The target is an SCP domain-containing protein from Streptosporangiaceae.

Target sequence: MRRPLGLLAAAAALATITAPVGTAQAVTASPASGAGRSGSPGLSGPATTASVSGAGVGTARENMVVRLVNARRAKKGCRALKHHSQLHRAARGHSADMAKHDYLSNTSRDGRSFADRIKETGFTGGTHWAENIAKGQSTPAAVVKSWMGYSETRANIMNCTFTVIGVGAAKNSDGAIYWTQIFAAK

Starting binder: QEDLWDYLDRRISNLLDRPLTKKEQKFIAEMEKYIKKHGDGGDPKDLKKFKKYAKKMAKKYGVKLQ

A model of the two together, with the target as the first chain:
Amino acid sequence: MRRPLGLLAAAAALATITAPVGTAQAVTASPASGAGRSGSPGLSGPATTASVSGAGVGTARENMVVRLVNARRAKKGCRALKHHSQLHRAARGHSADMAKHDYLSNTSRDGRSFADRIKETGFTGGTHWAENIAKGQSTPAAVVKSWMGYSETRANIMNCTFTVIGVGAAKNSDGAIYWTQIFAAK
Amino acid sequence: QEDLWDYLDRRISNLLDRPLTKKEQKFIAEMEKYIKKHGDGGDPKDLKKFKKYAKKMAKKYGVKLQ
């Protein structure tokens, strides 16, 4: 009788976590559309984008992730992604939230989507977005290799339509690193 | 099988936990420049050459590799 089972609403978060430190898991979230869509971002307006390719925007660890992502993209002929300060802030905030509250999900603890987090930074002009997350990899090379090992997270990295990236990493109290990378087409 | 980026990432992992000095930034930029010019490896000979170059540049910039 009664079906109070909204059970599945929480299952997605449980399916994506609990990796040991040495065998961390990667999780992705894409908008409903994802790769291959040719959207028209806000093409007008001045260049207010603070964009740097792997330098000066994030920590050394975060910028190394950008370099490694761009090394993979270059093999497919994609242009290098620019590390965008607003996307970096969204990614860092999400990694910190996941580390503080010990969860792994593209949905924030308070219910915000990754698109909501991007909007809150003031980021504008994007036509589509994607997000990859991970927990437990101790180095940039390890997390990028892990994301390249899953078809959905690899597709986000190798999507040549993206032009900017933001990377954020945060440690929890056990020293495990939570990683977030956000892609956007501007 | 360790490529050039894997080797670099492993040898500088201690540096990535804190803000880099200017010399450390230049060292990493030199390593990236090398990898972009010569490819990121897979051949043991490429990795051997890169290890030698990395140690030479670490000494030049005063960077201690792990």

All structures and outcomes here are computed predictions rather than measurements, and real binding may differ.

## Mutant 1

The binder's loop residue L20 rests on the target's A60, while E32, in helix 2, packs against and salt-bridges target R67. Are L20→Y and E32→F tolerated without loss of predicted affinity?

Result: No, predicted affinity falls sharply. The model cannot place the binder reliably, so either the lost salt bridge or the added aromatic bulk could be responsible.

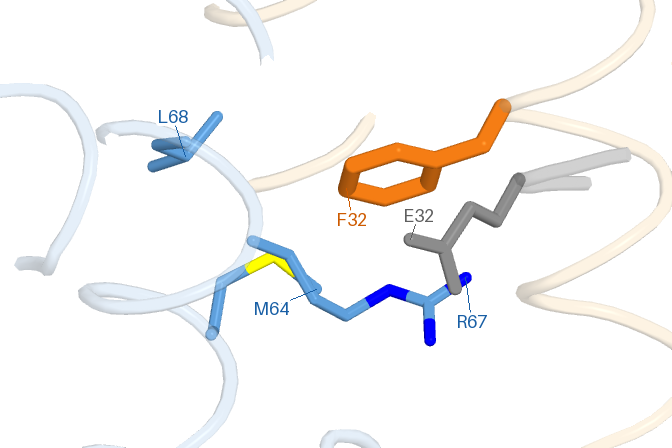
E32→F near target M64, R67 and L68, with the old side chain gray, the new one orange and target residues blue. Each close-up shows one of several predicted models, with close polar atoms joined by dashes; only those that persist from model to model count as bonds in the text.

## Mutant 2

In binder helix 1, I12 grazes target M64, and L16 nestles against target A60, R61, M64 and P140. Should I12→M with L16→Q be avoided?

Result: Yes, predicted binding drops steeply, and no convincing pose emerges. Polar glutamine probably suits L16's largely hydrophobic patch poorly, though I12→M may contribute.

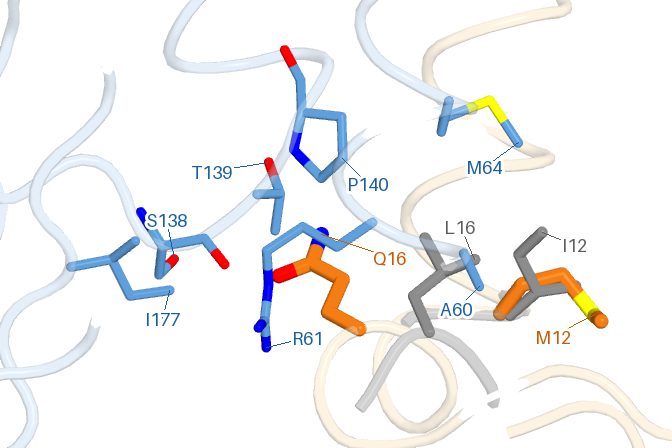
L16→Q and I12→M, overlaid on the earlier pose near target A60, R61, M64 and P140.

## Mutant 3

Binder D9 hydrogen-bonds to target T139 and the A141 backbone, I28 brushes target M64 and R67, and loop residue D40 pairs with target K75. What would you expect D9→A, I28→L and D40→E to do to binding?

Result: They are predicted to weaken it greatly, leaving the pose uncertain. Two substitutions are conservative, so suspicion falls on alanine, which cannot make D9's side-chain hydrogen bonds.

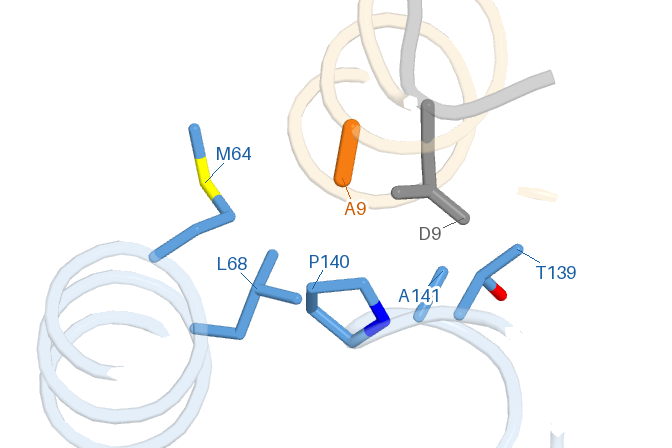
D9→A beside target T139, P140 and A141.

## Mutant 4

Binder I28 lies at the edge of target M64 and R67, while E32 and D40 form salt bridges with target R67 and K75. With I28→W, E32→Q and D40→A, would the binder lose grip?

Result: Yes, its modelled grip loosens drastically, with no dependable pose. Removing both acids may cost too much charge attraction, and tryptophan may crowd the interface.

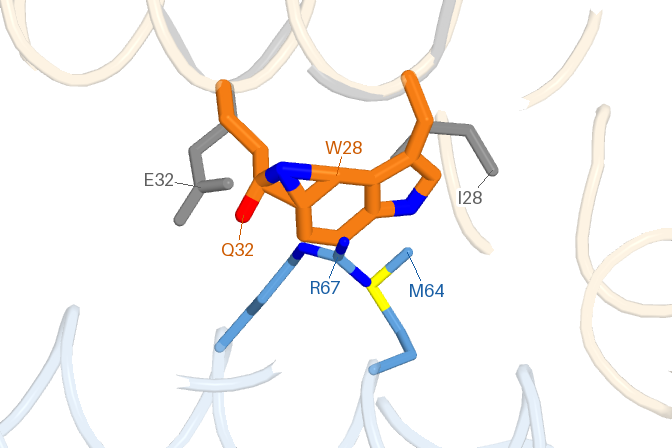
I28→W and E32→Q, overlaid on the earlier pose beside target M64 and R67.

## Mutant 5

Binder A29, in helix 2, has no lasting target contact, whereas E32 pairs with target R67 and D40 with target K75. True or false: A29→D, E32→F and D40→E change predicted binding very little.

Result: False; predicted binding improves, and this becomes the working design. D29 takes over the R67 salt bridge, F32 packs against target M64, R67 and L68, and E40 keeps the K75 pairing. Moving the acid plausibly frees position 32 to cover hydrophobic surface. Mutant 1 also had F32, but lacked this replacement acid and carried Y20.

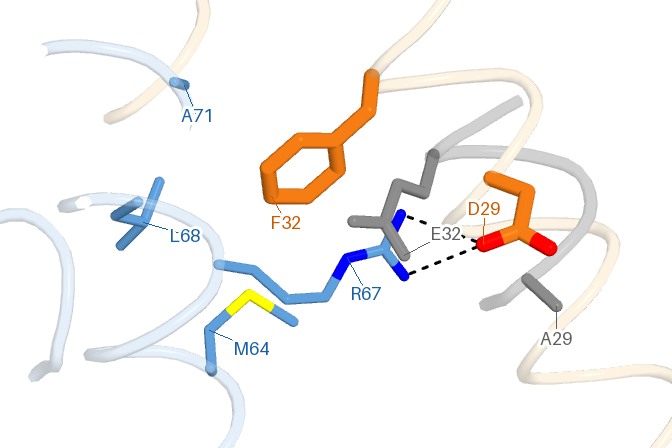
E32→F and A29→D with target M64, R67, L68 and A71.

## Mutant 6

In the working design, D9 hydrogen-bonds to target T139 and A141, D29 pairs with target R67, and F32 covers target M64 and L68. Are D9→E, D29→L and F32→H tolerated without loss of predicted affinity?

Result: No, much of the predicted affinity is lost, and the binder has no clear placement. Leucine cannot pair with R67, histidine is more polar than phenylalanine, and glutamate may overreach D9's partners. Any of these could matter.

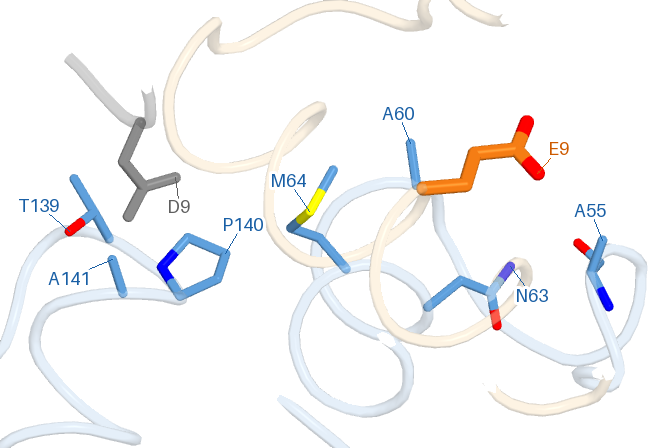
D9→E, overlaid on the earlier pose near target T139, P140 and A141.

## Mutant 7

Binder D3 and E40 form salt bridges with target K145 and K75, and L20 rests on target A60. Should the combination D3→N, L20→E and E40→R be avoided?

Result: Yes, predicted binding drops heavily, and the pose shifts. E20 gains bonds to target N63 and R67, but N3 has no steady partner and R40 sits near the like-charged target R72. Lost salt bridges and added repulsion probably outweigh the gains.

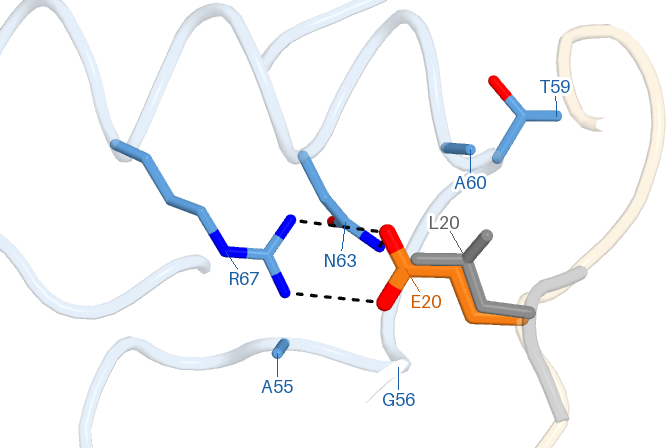
L20→E near target A60, N63 and R67, with the old binder overlaid on the new pose.

## Mutant 8

Binder I12 only skims target M64, while I28 now packs against it. What would you expect I12→F and I28→L to do to binding, if anything?

Result: They are predicted to strengthen it, and both join the working design. L28 still packs on M64, and F12 has no steady target contact. Elsewhere, binder S13 meets target T139 and F32 reaches target A71, while D9 loses its bond to the A141 backbone and L20 eases off target A60. These contacts don't clearly explain the gain; altered packing within the binder is one possibility.

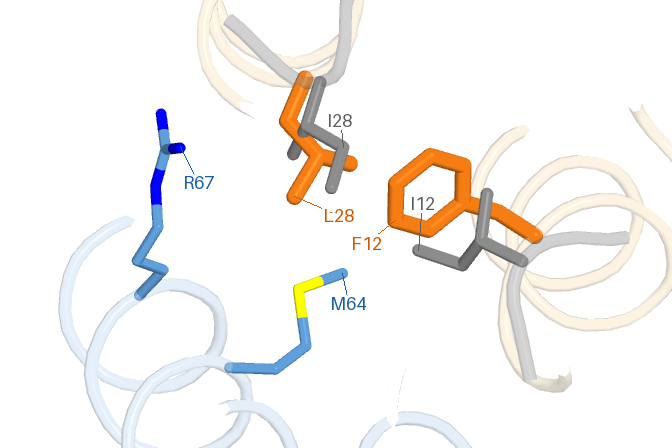
I28→L and I12→F with target M64 and R67.

## Mutant 9

Binder W5, in helix 1, lies on target L68 and A71. L20 and Q25 lightly touch target A60 and R67, respectively. With W5→E, L20→Y and Q25→N, would the binder lose grip?

Result: Yes, its modelled grip loosens greatly. E5 salt-bridges target R72 but gives up A71, Y20 hydrogen-bonds to the A60 backbone, and N25 bonds to R67. The pose shifts and binder L16 leaves target M64, suggesting that the new polar contacts cannot replace hydrophobic packing.

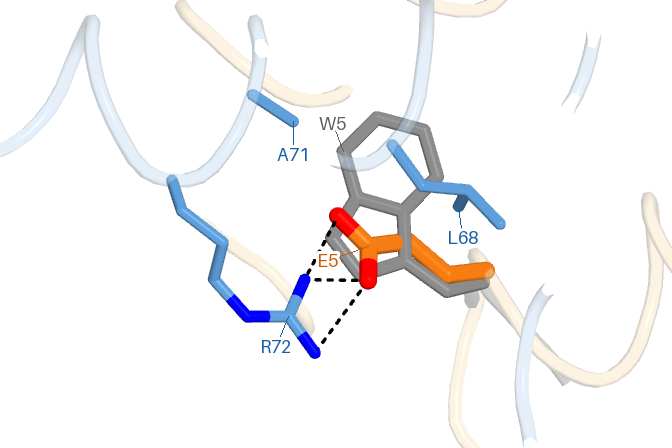
W5→E near target L68, A71 and R72, with the old binder overlaid on the new pose.

## Mutant 10

Binder W5 covers target L68 and A71, D9 hydrogen-bonds to target T139, and L20 grazes target A60. True or false: W5→E, D9→A and L20→Y change predicted binding very little.

Result: False; predicted binding deteriorates badly. E5 again finds target R72 and Y20 the A60 backbone, but A9 cannot keep the T139 bond. In the shifted pose, binder L16 loses target M64 and P140, which likely adds to the cost.

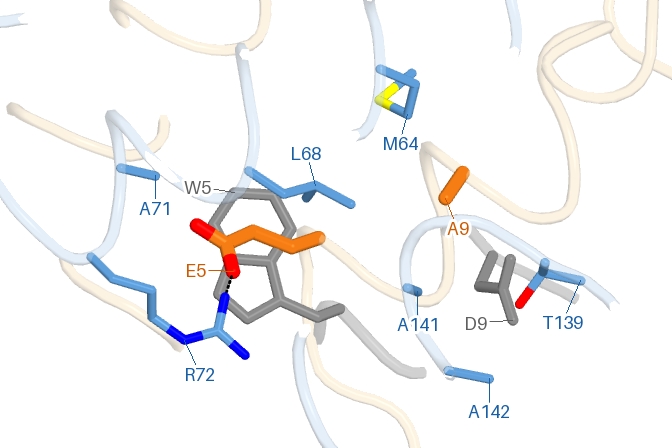
W5→E and D9→A near target L68, A71, R72, T139 and A141.

## Mutant 11

Binder W5 sits on target L68 and A71, D6 pairs with target K145, and loop residue R18 brushes target A60. Are W5→Y, D6→K and R18→E tolerated without loss of predicted affinity?

Result: No, predicted affinity falls a long way. Y5 holds only L68, K6 has no steady partner, and E18 makes a backbone hydrogen bond with A60 as the pose shifts. A smaller ring and a reversed charge near K145 are both plausible causes.

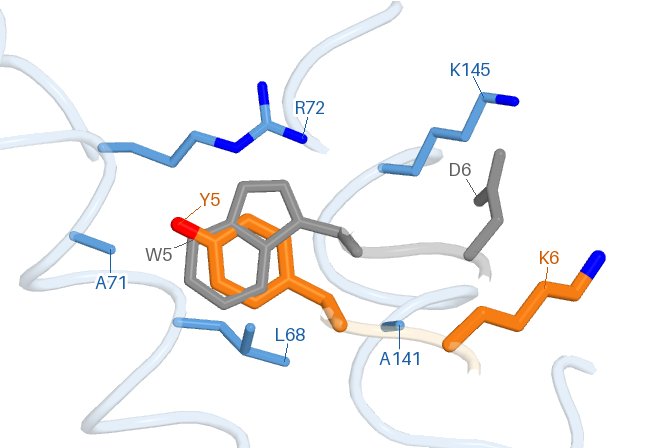
W5→Y and D6→K near target L68, A71 and K145.

## Mutant 12

The working design has W5 against target L68 and A71, and L20 just reaching target A60. Should W5→E with L20→Y be avoided?

Result: Yes, predicted binding drops sharply. E5 pairs with target R72, Y20 packs on target A60 and N63, and binder L16 slips off target M64. The additional substitutions in mutants 9 and 10 are therefore not needed for a large loss.

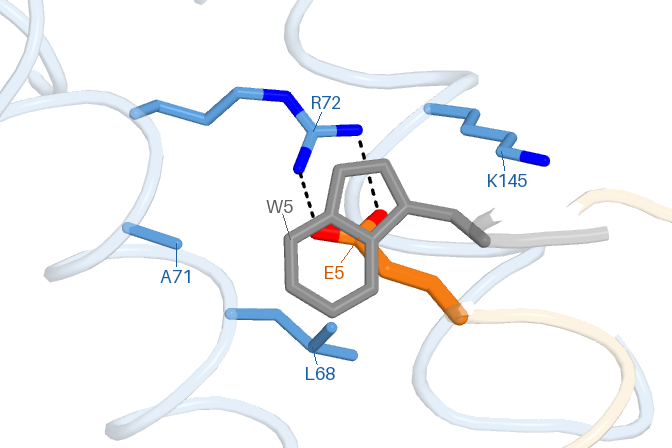
W5→E with target L68, A71, R72 and K145.

## Mutant 13

Binder L20 and Q25 make glancing contact with target A60 and R67, respectively. What would you expect L20→Y and Q25→N to do to binding?

Result: They are predicted to weaken it severely. Y20 hydrogen-bonds to the A60 backbone and N25 to R67, yet binder L16 loses target M64 and P140. The pose shifts even with W5 intact, hinting that tyrosine at position 20 pulls the binder out of place.

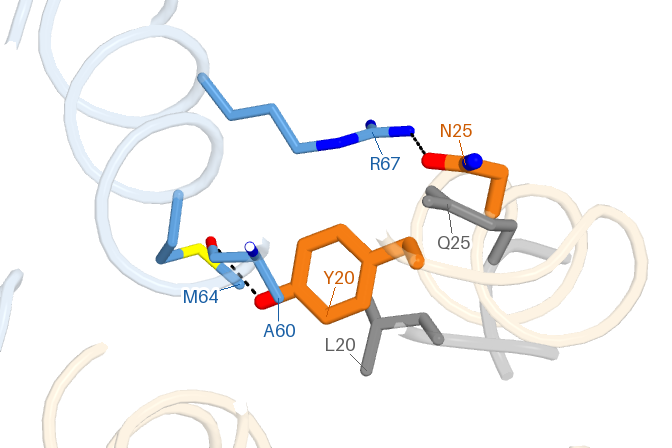
L20→Y and Q25→N with target A60, M64 and R67.

## Mutant 14

Binder L16 and L28 both pack on target M64, and D29 pairs with target R67. With L16→Q, L28→A and D29→E, would the binder lose grip?

Result: Yes, its modelled grip is far looser, and it adopts a different pose. E29 keeps the salt bridge, but Q16 lands on target T59 and A28 merely grazes target A55. Removing both leucines from M64 probably takes away the hydrophobic anchor.

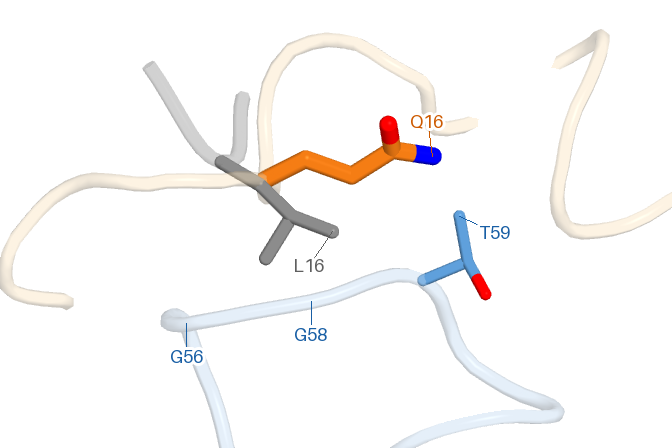
L16→Q near target G56, G58 and T59, with the old binder overlaid on the new pose.

## Mutant 15

Binder L20 skims target A60, and loop residue G41 has no persistent target contact. True or false: L20→Y and G41→P change predicted binding very little.

Result: False; predicted binding deteriorates greatly, with no trustworthy pose. Proline may distort the loop that presents E40 to target K75. Y20 is also suspect, since every mutant carrying it fares badly, although it is never tested alone.

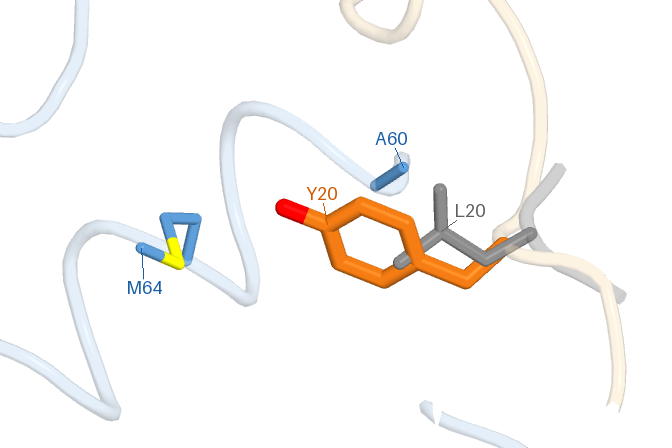
L20→Y, overlaid on the earlier pose beside target A60 and M64.

## What the target wants

The best design is mutant 8, which carries I12→F, I28→L, A29→D, E32→F and D40→E. Its interface is modelled with confidence, and it is predicted to bind far better than the starting design.

Final binder: QEDLWDYLDRRFSNLLDRPLTKKEQKFLDEMFKYIKKHGEGGDPKDLKKFKKYAKKMAKKYGVKLQ

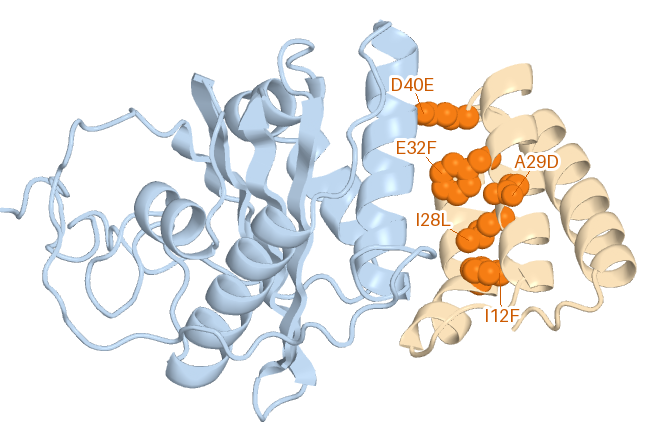
The final complex, with the target pale blue, the binder pale orange and side chains that differ from the start as orange spheres.

The predictions favor hydrophobic coverage of the target helix bearing M64, L68 and A71. The binder supplies a large aromatic at W5, leucines at L16 and L28, and a phenyl ring at F32. Around these, acids meet the target's positive charges: binder D6 with K145, D17 with R61, D29 with R67, and E40 with K75. Binder D9 adds a short hydrogen-bonding side chain at target T139, where S13 also packs.

Substitutions always come in groups here, so individual effects remain inferences. With that caveat, the predictions argue against polar replacements for W5, L16 or F32, positive charges at binder positions 6 or 40, changing D9, leaving target R67 without an acid, and tyrosine at position 20. New hydrogen bonds and salt bridges are not predicted to pay off when they come with L16 slipping off target M64.